# Editing a nanobody against a HicB family antitoxin

Target sequence: MTLKISVSVRKEGKLYVARAVEIELASQGKTVDEALANLKEAFELWAEHADKEELEILQKDKGIITHLAIAE

Starting nanobody (VHH) sequence: QVQLVESGGGLVQTGDSLRLSCAASGRTDSILQMGWFRQAPGKERELVAAISLLDGRTYYADFAKGRFTISRDNAKNMLYLRMSSLKPEDTAVYYCAAAKVYSRGLFKGFVDYWGQGTQVTVSS

Modelled complex:
């Protein structure tokens, strides 16, 4: 079984911040790849300490990323 | 690479207030969360309060709600804990903590840097 989270990455000041959608977890890095790698490490540690209820919520409440457009 | 130095601890009486300070130095631009832990003799270190450096959201342990306030001065790289209505059970060594990862409630396992601690003793 593979655990997944949805991730947004945005440059905030001089650094990129990677934020998980489904859980309150974030990391940062000087590049997008660094921010993602740091978040992956944090997610692995989070999963090691997550209880059964937290893991079930993560798998049940899958996030999606979409776009909304409006006219200027 | 990050050094944390606490100050402001001491001996006070029940009902008093005290403000702890933590000076952060070094490569502090990597820090996403800071907080305070405490450890009483014979007990495990426990979270007191945390603050996000991303958006300023705060978290308090149940025993601290309503009595303690965490705050940060970004310009001075200072973290504060104002403690009011102190009780003998608040007697502990208080540690400043910093993490490169943000998580709700600052899990101890995410802490990357610890201060040396400052003693707070509350007499009855």
């Amino acid at each position: 079984m593979t655990l997944k989270i949805s991730v947004s990455v945005r440059k905030e000041g001089k650094l990129y911040v990677a934020r998980a959608v489904e859980i309150e977890l974030a990391s940062q890095g000087k590049t997008v790849d660094e921010a993602l790698a740091n978040l992956k490490e944090a997610f692995e540690l989070w999963a090691e300490h997550a209880d059964k209820e937290e893991l079930e919520i993560l798998q049940k409440d899958k996030g999606i990323i979409t776009h909304l457009a409006i006219a200027e | 690479q990050v050094q944390l130095v606490e100050s402001g601890g001491g001996l006070v009486q029940t009902g008093d207030s005290l403000r702890l300070s933590c000076a952060a130095s070094g490569r502090t631009d990597s820090i996403l969360q800071m907080g305070w832990f405490r450890q009483a003799p014979g007990k495990e270190r426990e979270l007191v309060a945390a603050i996000s450096l991303l958006d300023g959201r705060t978290y308090y342990a149940d025993f601290a709600k309503g009595r303690f306030t965490i705050s940060r001065d970004n310009a001075k790289n200072m973290l504060y804990l104002r403690m009011s209505s102190l009780k003998p059970e608040d007697t502990a060594v208080y540690y400043c903590a910093a993490a490169k990862v943000y998580s709700r409630g600052l899990f101890k396992g995410f802490v990357d840097y610890w201060g040396q601690g400052t003693q707070v003793t509350v007499s009855s």

The target was a HicB family antitoxin from a type II toxin-antitoxin system. Its site combined a strand surface (including V17, R19 and L25 to Q28), the adjoining loop residue E24, and a helical face (A42, L45, W46 and H49). Numbering is sequential along each chain and follows no antibody scheme.

None of these nanobodies was made or assayed, so all structures and outcomes are computed predictions. Each variant was built on and compared with the working design, meaning the best one so far. Edits came in pairs, which limited what could be attributed to either alone.

## CDR1 and CDR3 along the target strand

The first variant changed D to S at position 29 and V to S at position 101, and its predicted affinity was far lower. In the starting nanobody, D29 in CDR1 made a backbone hydrogen bond to target Q28, while V101 in CDR3 rested against target A42. The variant could not be placed reliably, so the loss of a nonpolar contact with the helix was only a possible cause.

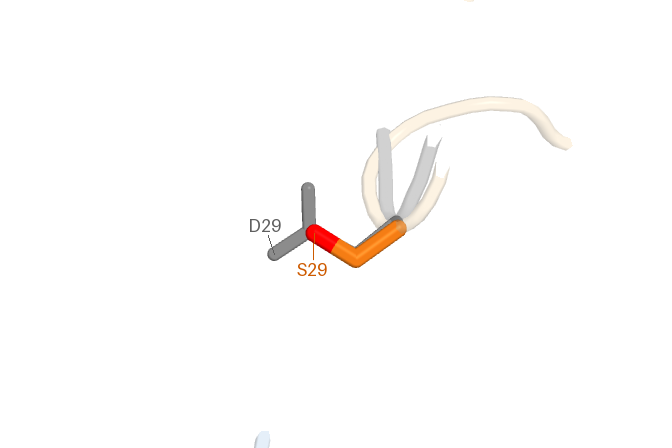
D to S at position 29, overlaid on the earlier pose, with the old side chain gray and the new one orange; target residues, blue in other close-ups, are too distant to appear. The close-ups each come from a single predicted structure, whose polar contacts are dashed; the text counts only contacts that most of the models share.

Changing V to D at position 101 and S to E at position 103 ranked far lower. Binder S103 had only grazed target E24 and L25. No dependable pose emerged, but one new carboxylate may have faced nonpolar target A42 and the other the like charge of target E24.

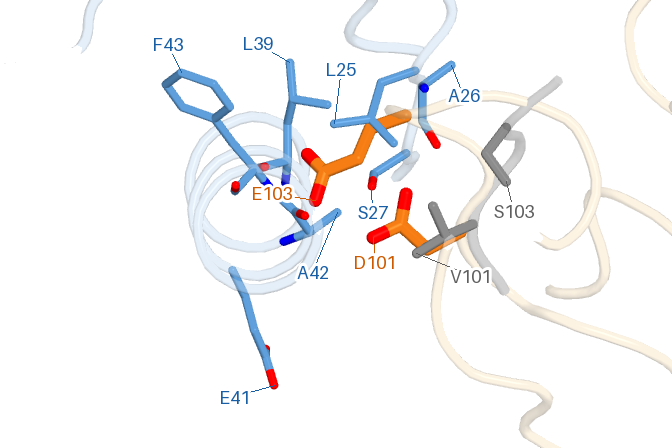
V to D at position 101 and S to E at position 103, overlaid on the earlier pose near target L25, A26, E41 and A42.

With L to S at position 32 and F to Y at position 107, predicted binding was much weaker. Binder L32 had lain against target S27 and Q28, whereas F107 had no consistent partner. Serine would cover less of the strand than leucine, although the modelled complex was too uncertain to confirm this.

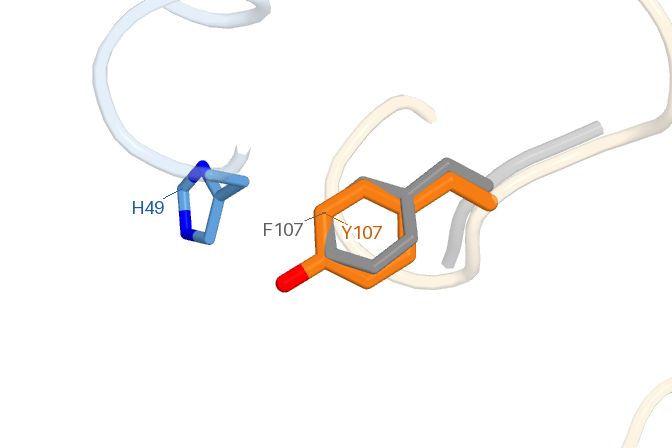
F to Y at position 107, overlaid on the earlier pose, with target H49.

The variant carrying L to Q at position 32 and Y to N at position 102 underperformed badly in silico. Binder Y102 had hydrogen-bonded to target E24, packed against E24 and A26, and paired its backbone with that of A26. Both edits removed packing surface beside the strand, which might explain why no convincing pose was found.

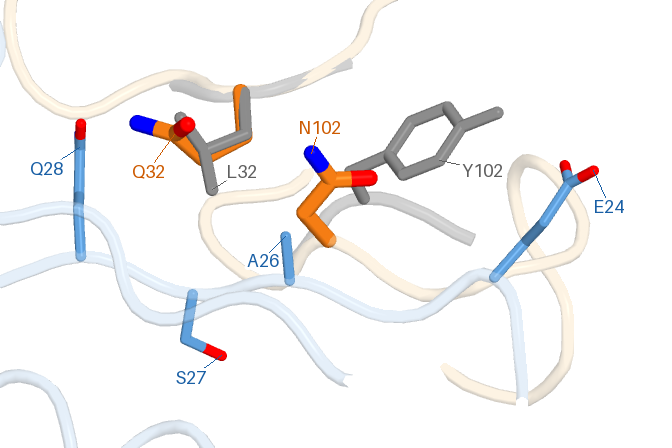
Y to N at position 102 and L to Q at position 32, overlaid on the earlier pose with target E24, A26, S27 and Q28.

Next came Y to H at position 102 with F to G at position 107, which ranked higher. Histidine, another ring able to donate a hydrogen bond, kept the interactions with target E24 and the backbone pairing with A26, but no longer packed against A26. Position 107 had no stable contact before or after, and binder D29 and S30 lost their backbone bonds to target Q28. The contacts did not explain the gain. Both edits entered the working design.

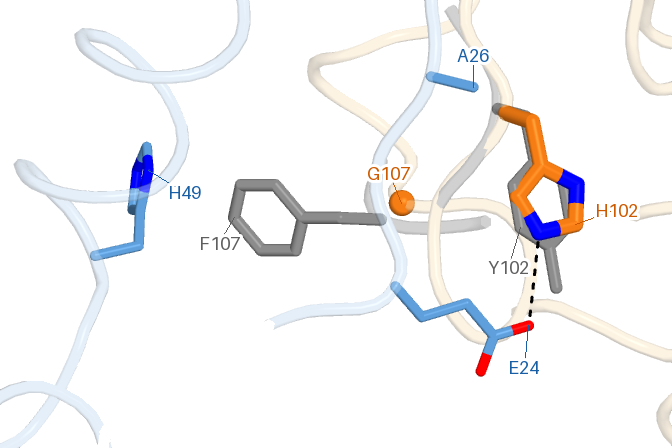
Y to H at position 102 and F to G at position 107, with target E24, A26 and H49.

## Where the strand meets the helix

Predicted affinity was far lower after L to T at position 32 and Y to D at position 59. Binder Y59 had no lasting target contact, and the variant had no trustworthy pose. Like serine and glutamine, threonine may have been too polar to replace leucine against target S27 and Q28.

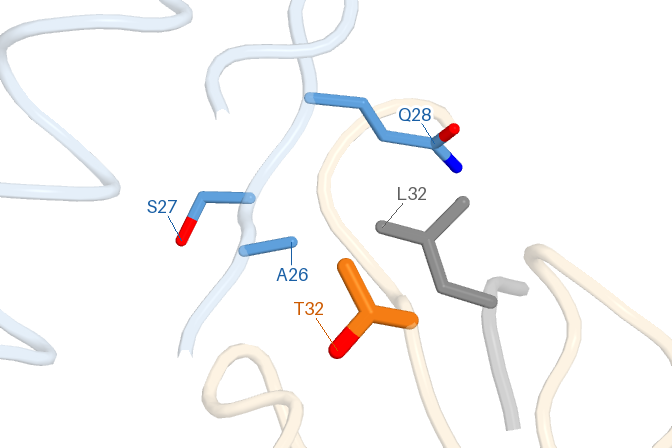
L to T at position 32, with target A26, S27 and Q28.

Pairing R to N at position 104 with F to W at position 110 gave much weaker predicted binding. Binder R104 had leaned on target E24 and paired with its backbone, while F110 sat among target L25, A42, L45 and W46. Tryptophan may have been too bulky there, but the variant's placement was unresolved.

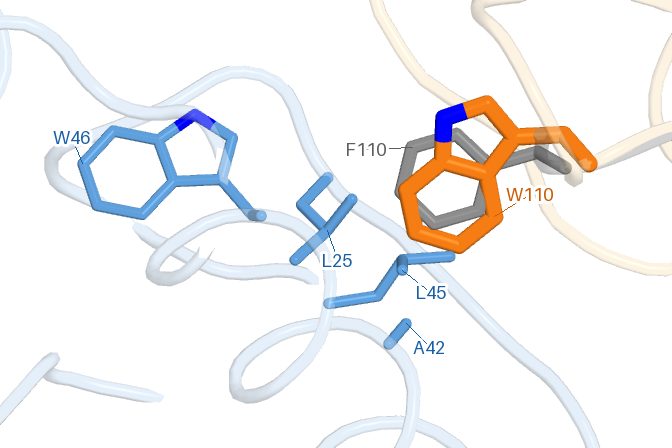
F to W at position 110, with target L25, A42, L45 and W46.

A variant with Y to N at position 59 and V to S at position 101 ranked far lower. Position 59 still had no steady partner, and S101 traded packing against target A42 for a hydrogen bond to target S27. Binder D29 regained its backbone bond to target Q28, while L54 lost its packing against target R19. The new polar bonds apparently did not compensate for the lost packing.

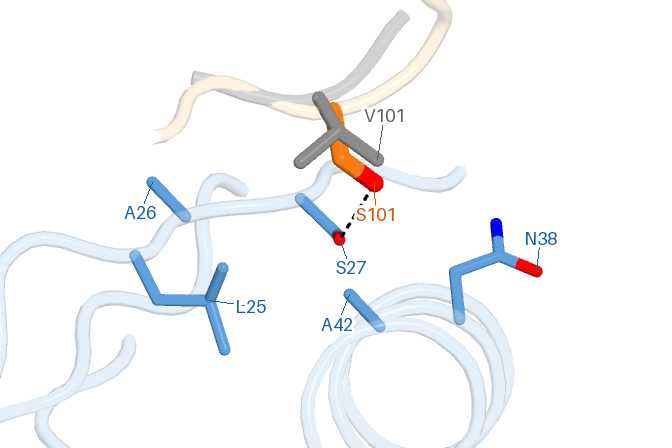
V to S at position 101, with target L25, A26, S27, N38 and A42.

The combination of R to Y at position 27 and H to Y at position 102 outperformed the working design in silico. Binder R27 had been close to target K30, another positive charge, and tyrosine merely brushed that lysine. Y102 recovered its packing against target A26. Binder S30 also regained its bond to target Q28 and R104 formed a salt bridge with target E24, although L54 came away from target R19. Reduced repulsion, fuller strand packing or both could have helped, and both edits were carried forward.

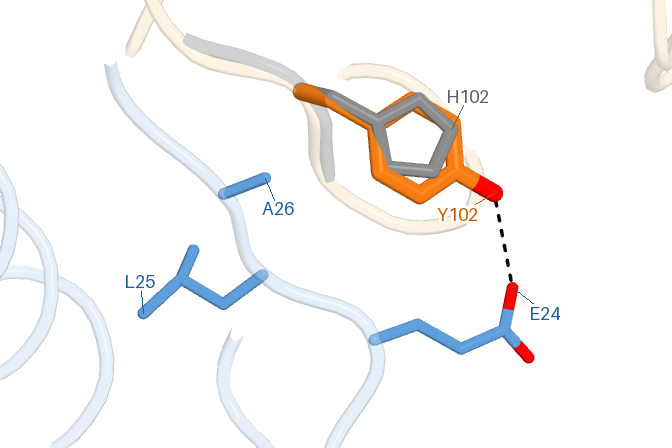
H to Y at position 102, with target E24, L25 and A26.

After S to E at position 30 and F to L at position 110, predicted affinity dropped sharply. Binder E30 lost the backbone bond to target Q28 and scarcely reached it. Where F110 had spanned target L25, A42, L45 and W46, leucine retained only L45, suggesting that it was too small for this hydrophobic patch.

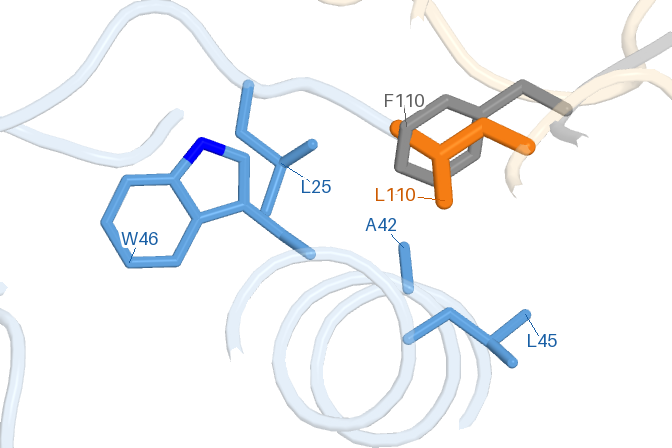
F to L at position 110, with target L25, A42, L45 and W46.

## CDR2 and CDR3 around target E24

Introducing K to W at position 100 and Y to P at position 102 made predicted binding far weaker. Binder K100 had no regular partner, and no reliable complex was obtained. Proline lacks both an aromatic ring and a backbone NH, so it plausibly disrupted the packing and the pairing with target A26.

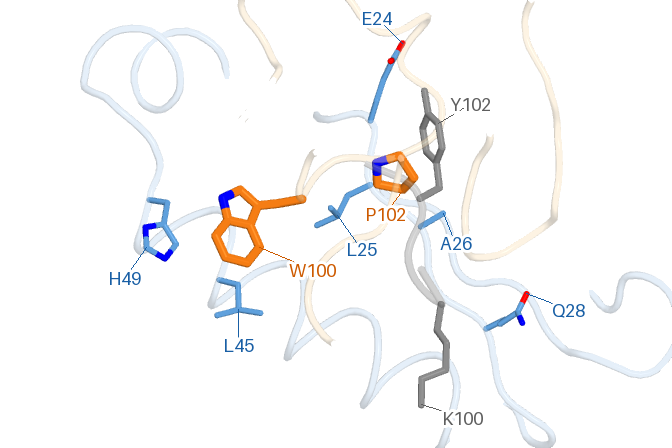
Y to P at position 102 and K to W at position 100, with target E24, A26, Q28, L45 and H49.

The edits L to K at position 54 and S to R at position 103 ranked much lower together. Binder L54 had packed against target V17, whereas lysine only skimmed target E12, V17, R19 and Q28. R103 gained packing against target L25 and a salt bridge with target E54, but binder F110 lost target L25 and A42. The lost hydrophobic contacts probably outweighed the added charge pair.

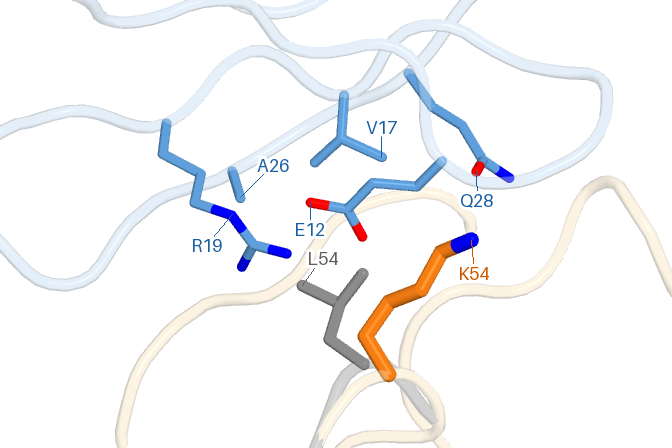
L to K at position 54, with target E12, V17, R19, A26 and Q28.

With S to T at position 30 and Y to R at position 102, predicted affinity was lower. Binder T30 kept the backbone bond to target Q28 and added packing there. R102 preserved tyrosine's packing and backbone pairing, but lost the hydrogen bond to target E24 and brought positive charge near target R19. Binder R104 also lost its salt bridge, so the cost may have been electrostatic.

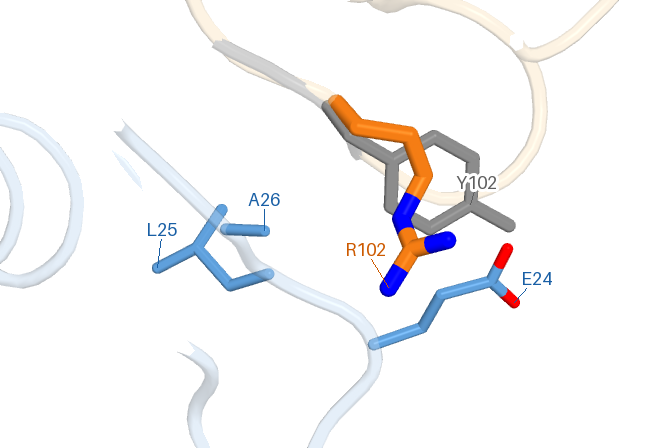
Y to R at position 102, with target E24, L25 and A26.

Changing R to Y at position 57 and Y to M at position 102 underperformed by a wide margin in silico. Binder R57's salt bridge with target E24 disappeared, and Y57 found no stable replacement. M102 held on to target A26 but not E24. Both edits therefore took partners away from the same glutamate, a likely reason for the decline.

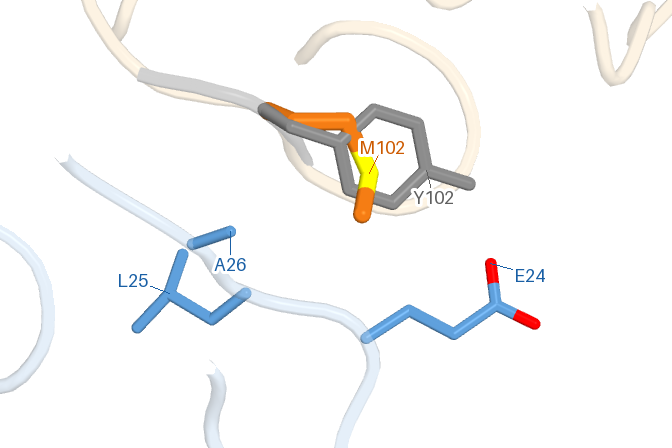
Y to M at position 102, with target E24, L25 and A26.

## CDR3 across the helical face and strand

Predicted binding was stronger with G to F at position 107 and G to L at position 109. Binder F107 still had no consistent contact, but L109 settled against target L45 and H49, where glycine had hardly reached L45. Binder S30, L32 and L54 gained packing against target Q28, A26 and R19, respectively, while S30 lost its backbone bond and F110 lost target W46. Better coverage of the helix was a plausible cause, though replacing the glycines may also have stiffened the loop. This became the working design.

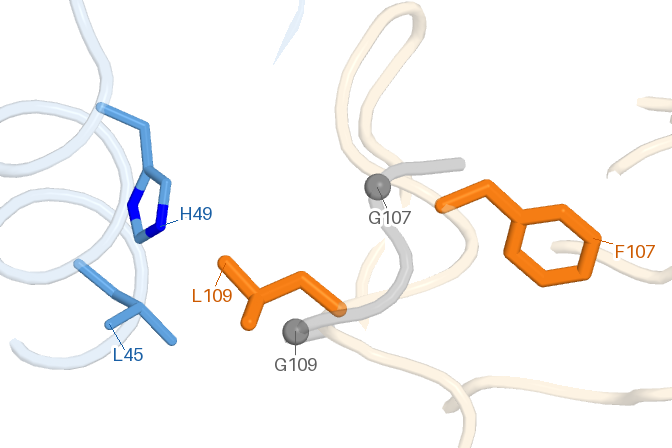
G to L at position 109 and G to F at position 107, with target L45 and H49.

The variant with D to N at position 29 and Y to L at position 102 ranked far lower. Binder D29 had by then formed a salt bridge with target K14, whereas neutral asparagine only brushed target L15. Like methionine, L102 kept target A26 and gave up E24, and binder R104 lost its backbone pairing with that glutamate too. Either set of polar losses could have mattered.

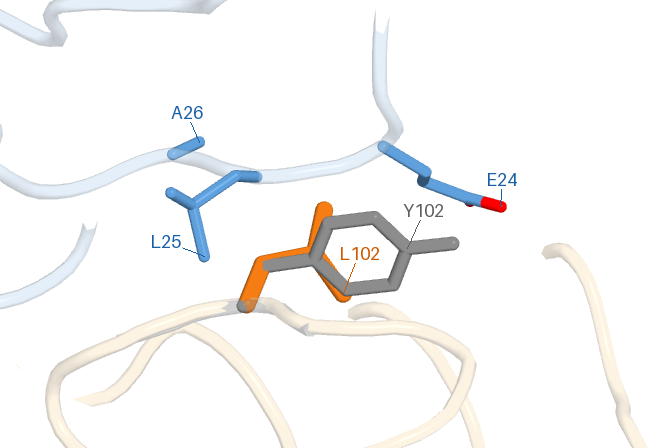
Y to L at position 102, with target E24, L25 and A26.

Combining V to P at position 101 with L to G at position 109 left predicted affinity much lower. Proline still touched target A42, but glycine gave up target L45 and H49. Binder D29 traded its salt bridge for packing against target L15, S30 and L106 lost packing against target Q28 and W46, and Y27 picked up target K30 and E34. Reduced helix coverage or a backbone constrained by proline could have been responsible.

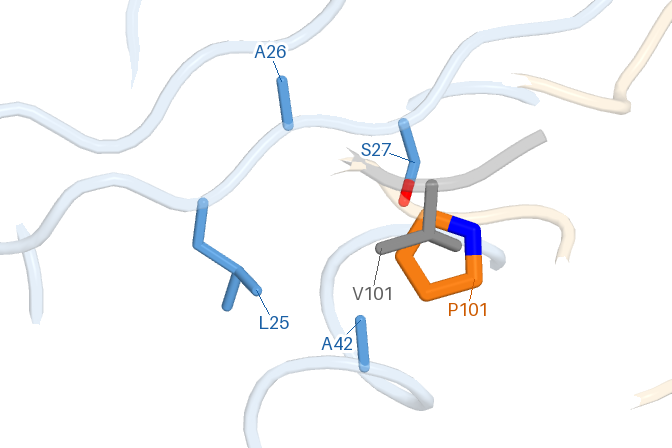
V to P at position 101, with target L25, A26, S27 and A42.

## The interface as a whole

The best design overall was: QVQLVESGGGLVQTGDSLRLSCAASGYTDSILQMGWFRQAPGKERELVAAISLLDGRTYYADFAKGRFTISRDNAKNMLYLRMSSLKPEDTAVYYCAAAKVYSRGLFKLFVDYWGQGTQVTVSS

It ranked far higher than the start and had a confidently predicted interface. Positions 102 and 107 had returned to their original residues, leaving R to Y at position 27 and G to L at position 109 as the net edits.

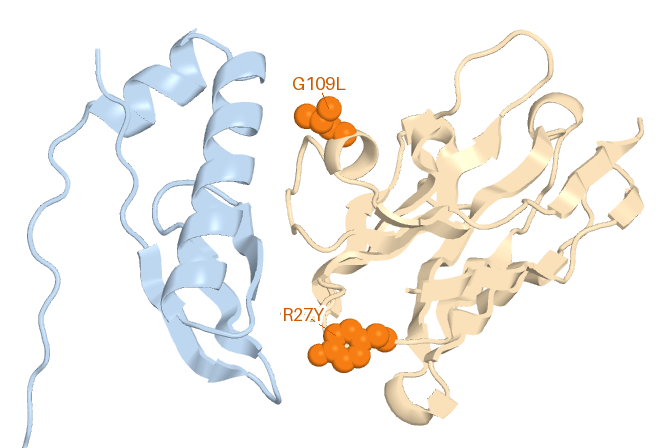
The final complex, with the target pale blue, the binder pale orange and side chains that differ from the start as orange spheres.

Within the limits of paired edits, the predictions favored a CDR3 that paired its backbone with target A26 and E24 through positions 102 and 104. They preferred a hydrogen-bonding ring at 102, tyrosine or histidine, with binder R57 also engaging target E24. Toward the helix, they favored valine at 101, leucine at 109 and phenylalanine at 110, alongside the unedited L106 against target W46 and H49. Leucines at binder positions 32 and 54 covered the strands, and an acidic residue at 29 complemented target K14.

The predictions argued against polar replacements at binder positions 32, 54 and 101, proline at 101 or 102, a larger or smaller side chain at 110, and positive charge close to target R19 or K30. A new hydrogen bond or salt bridge was not enough in variants that gave up hydrophobic packing against target A42.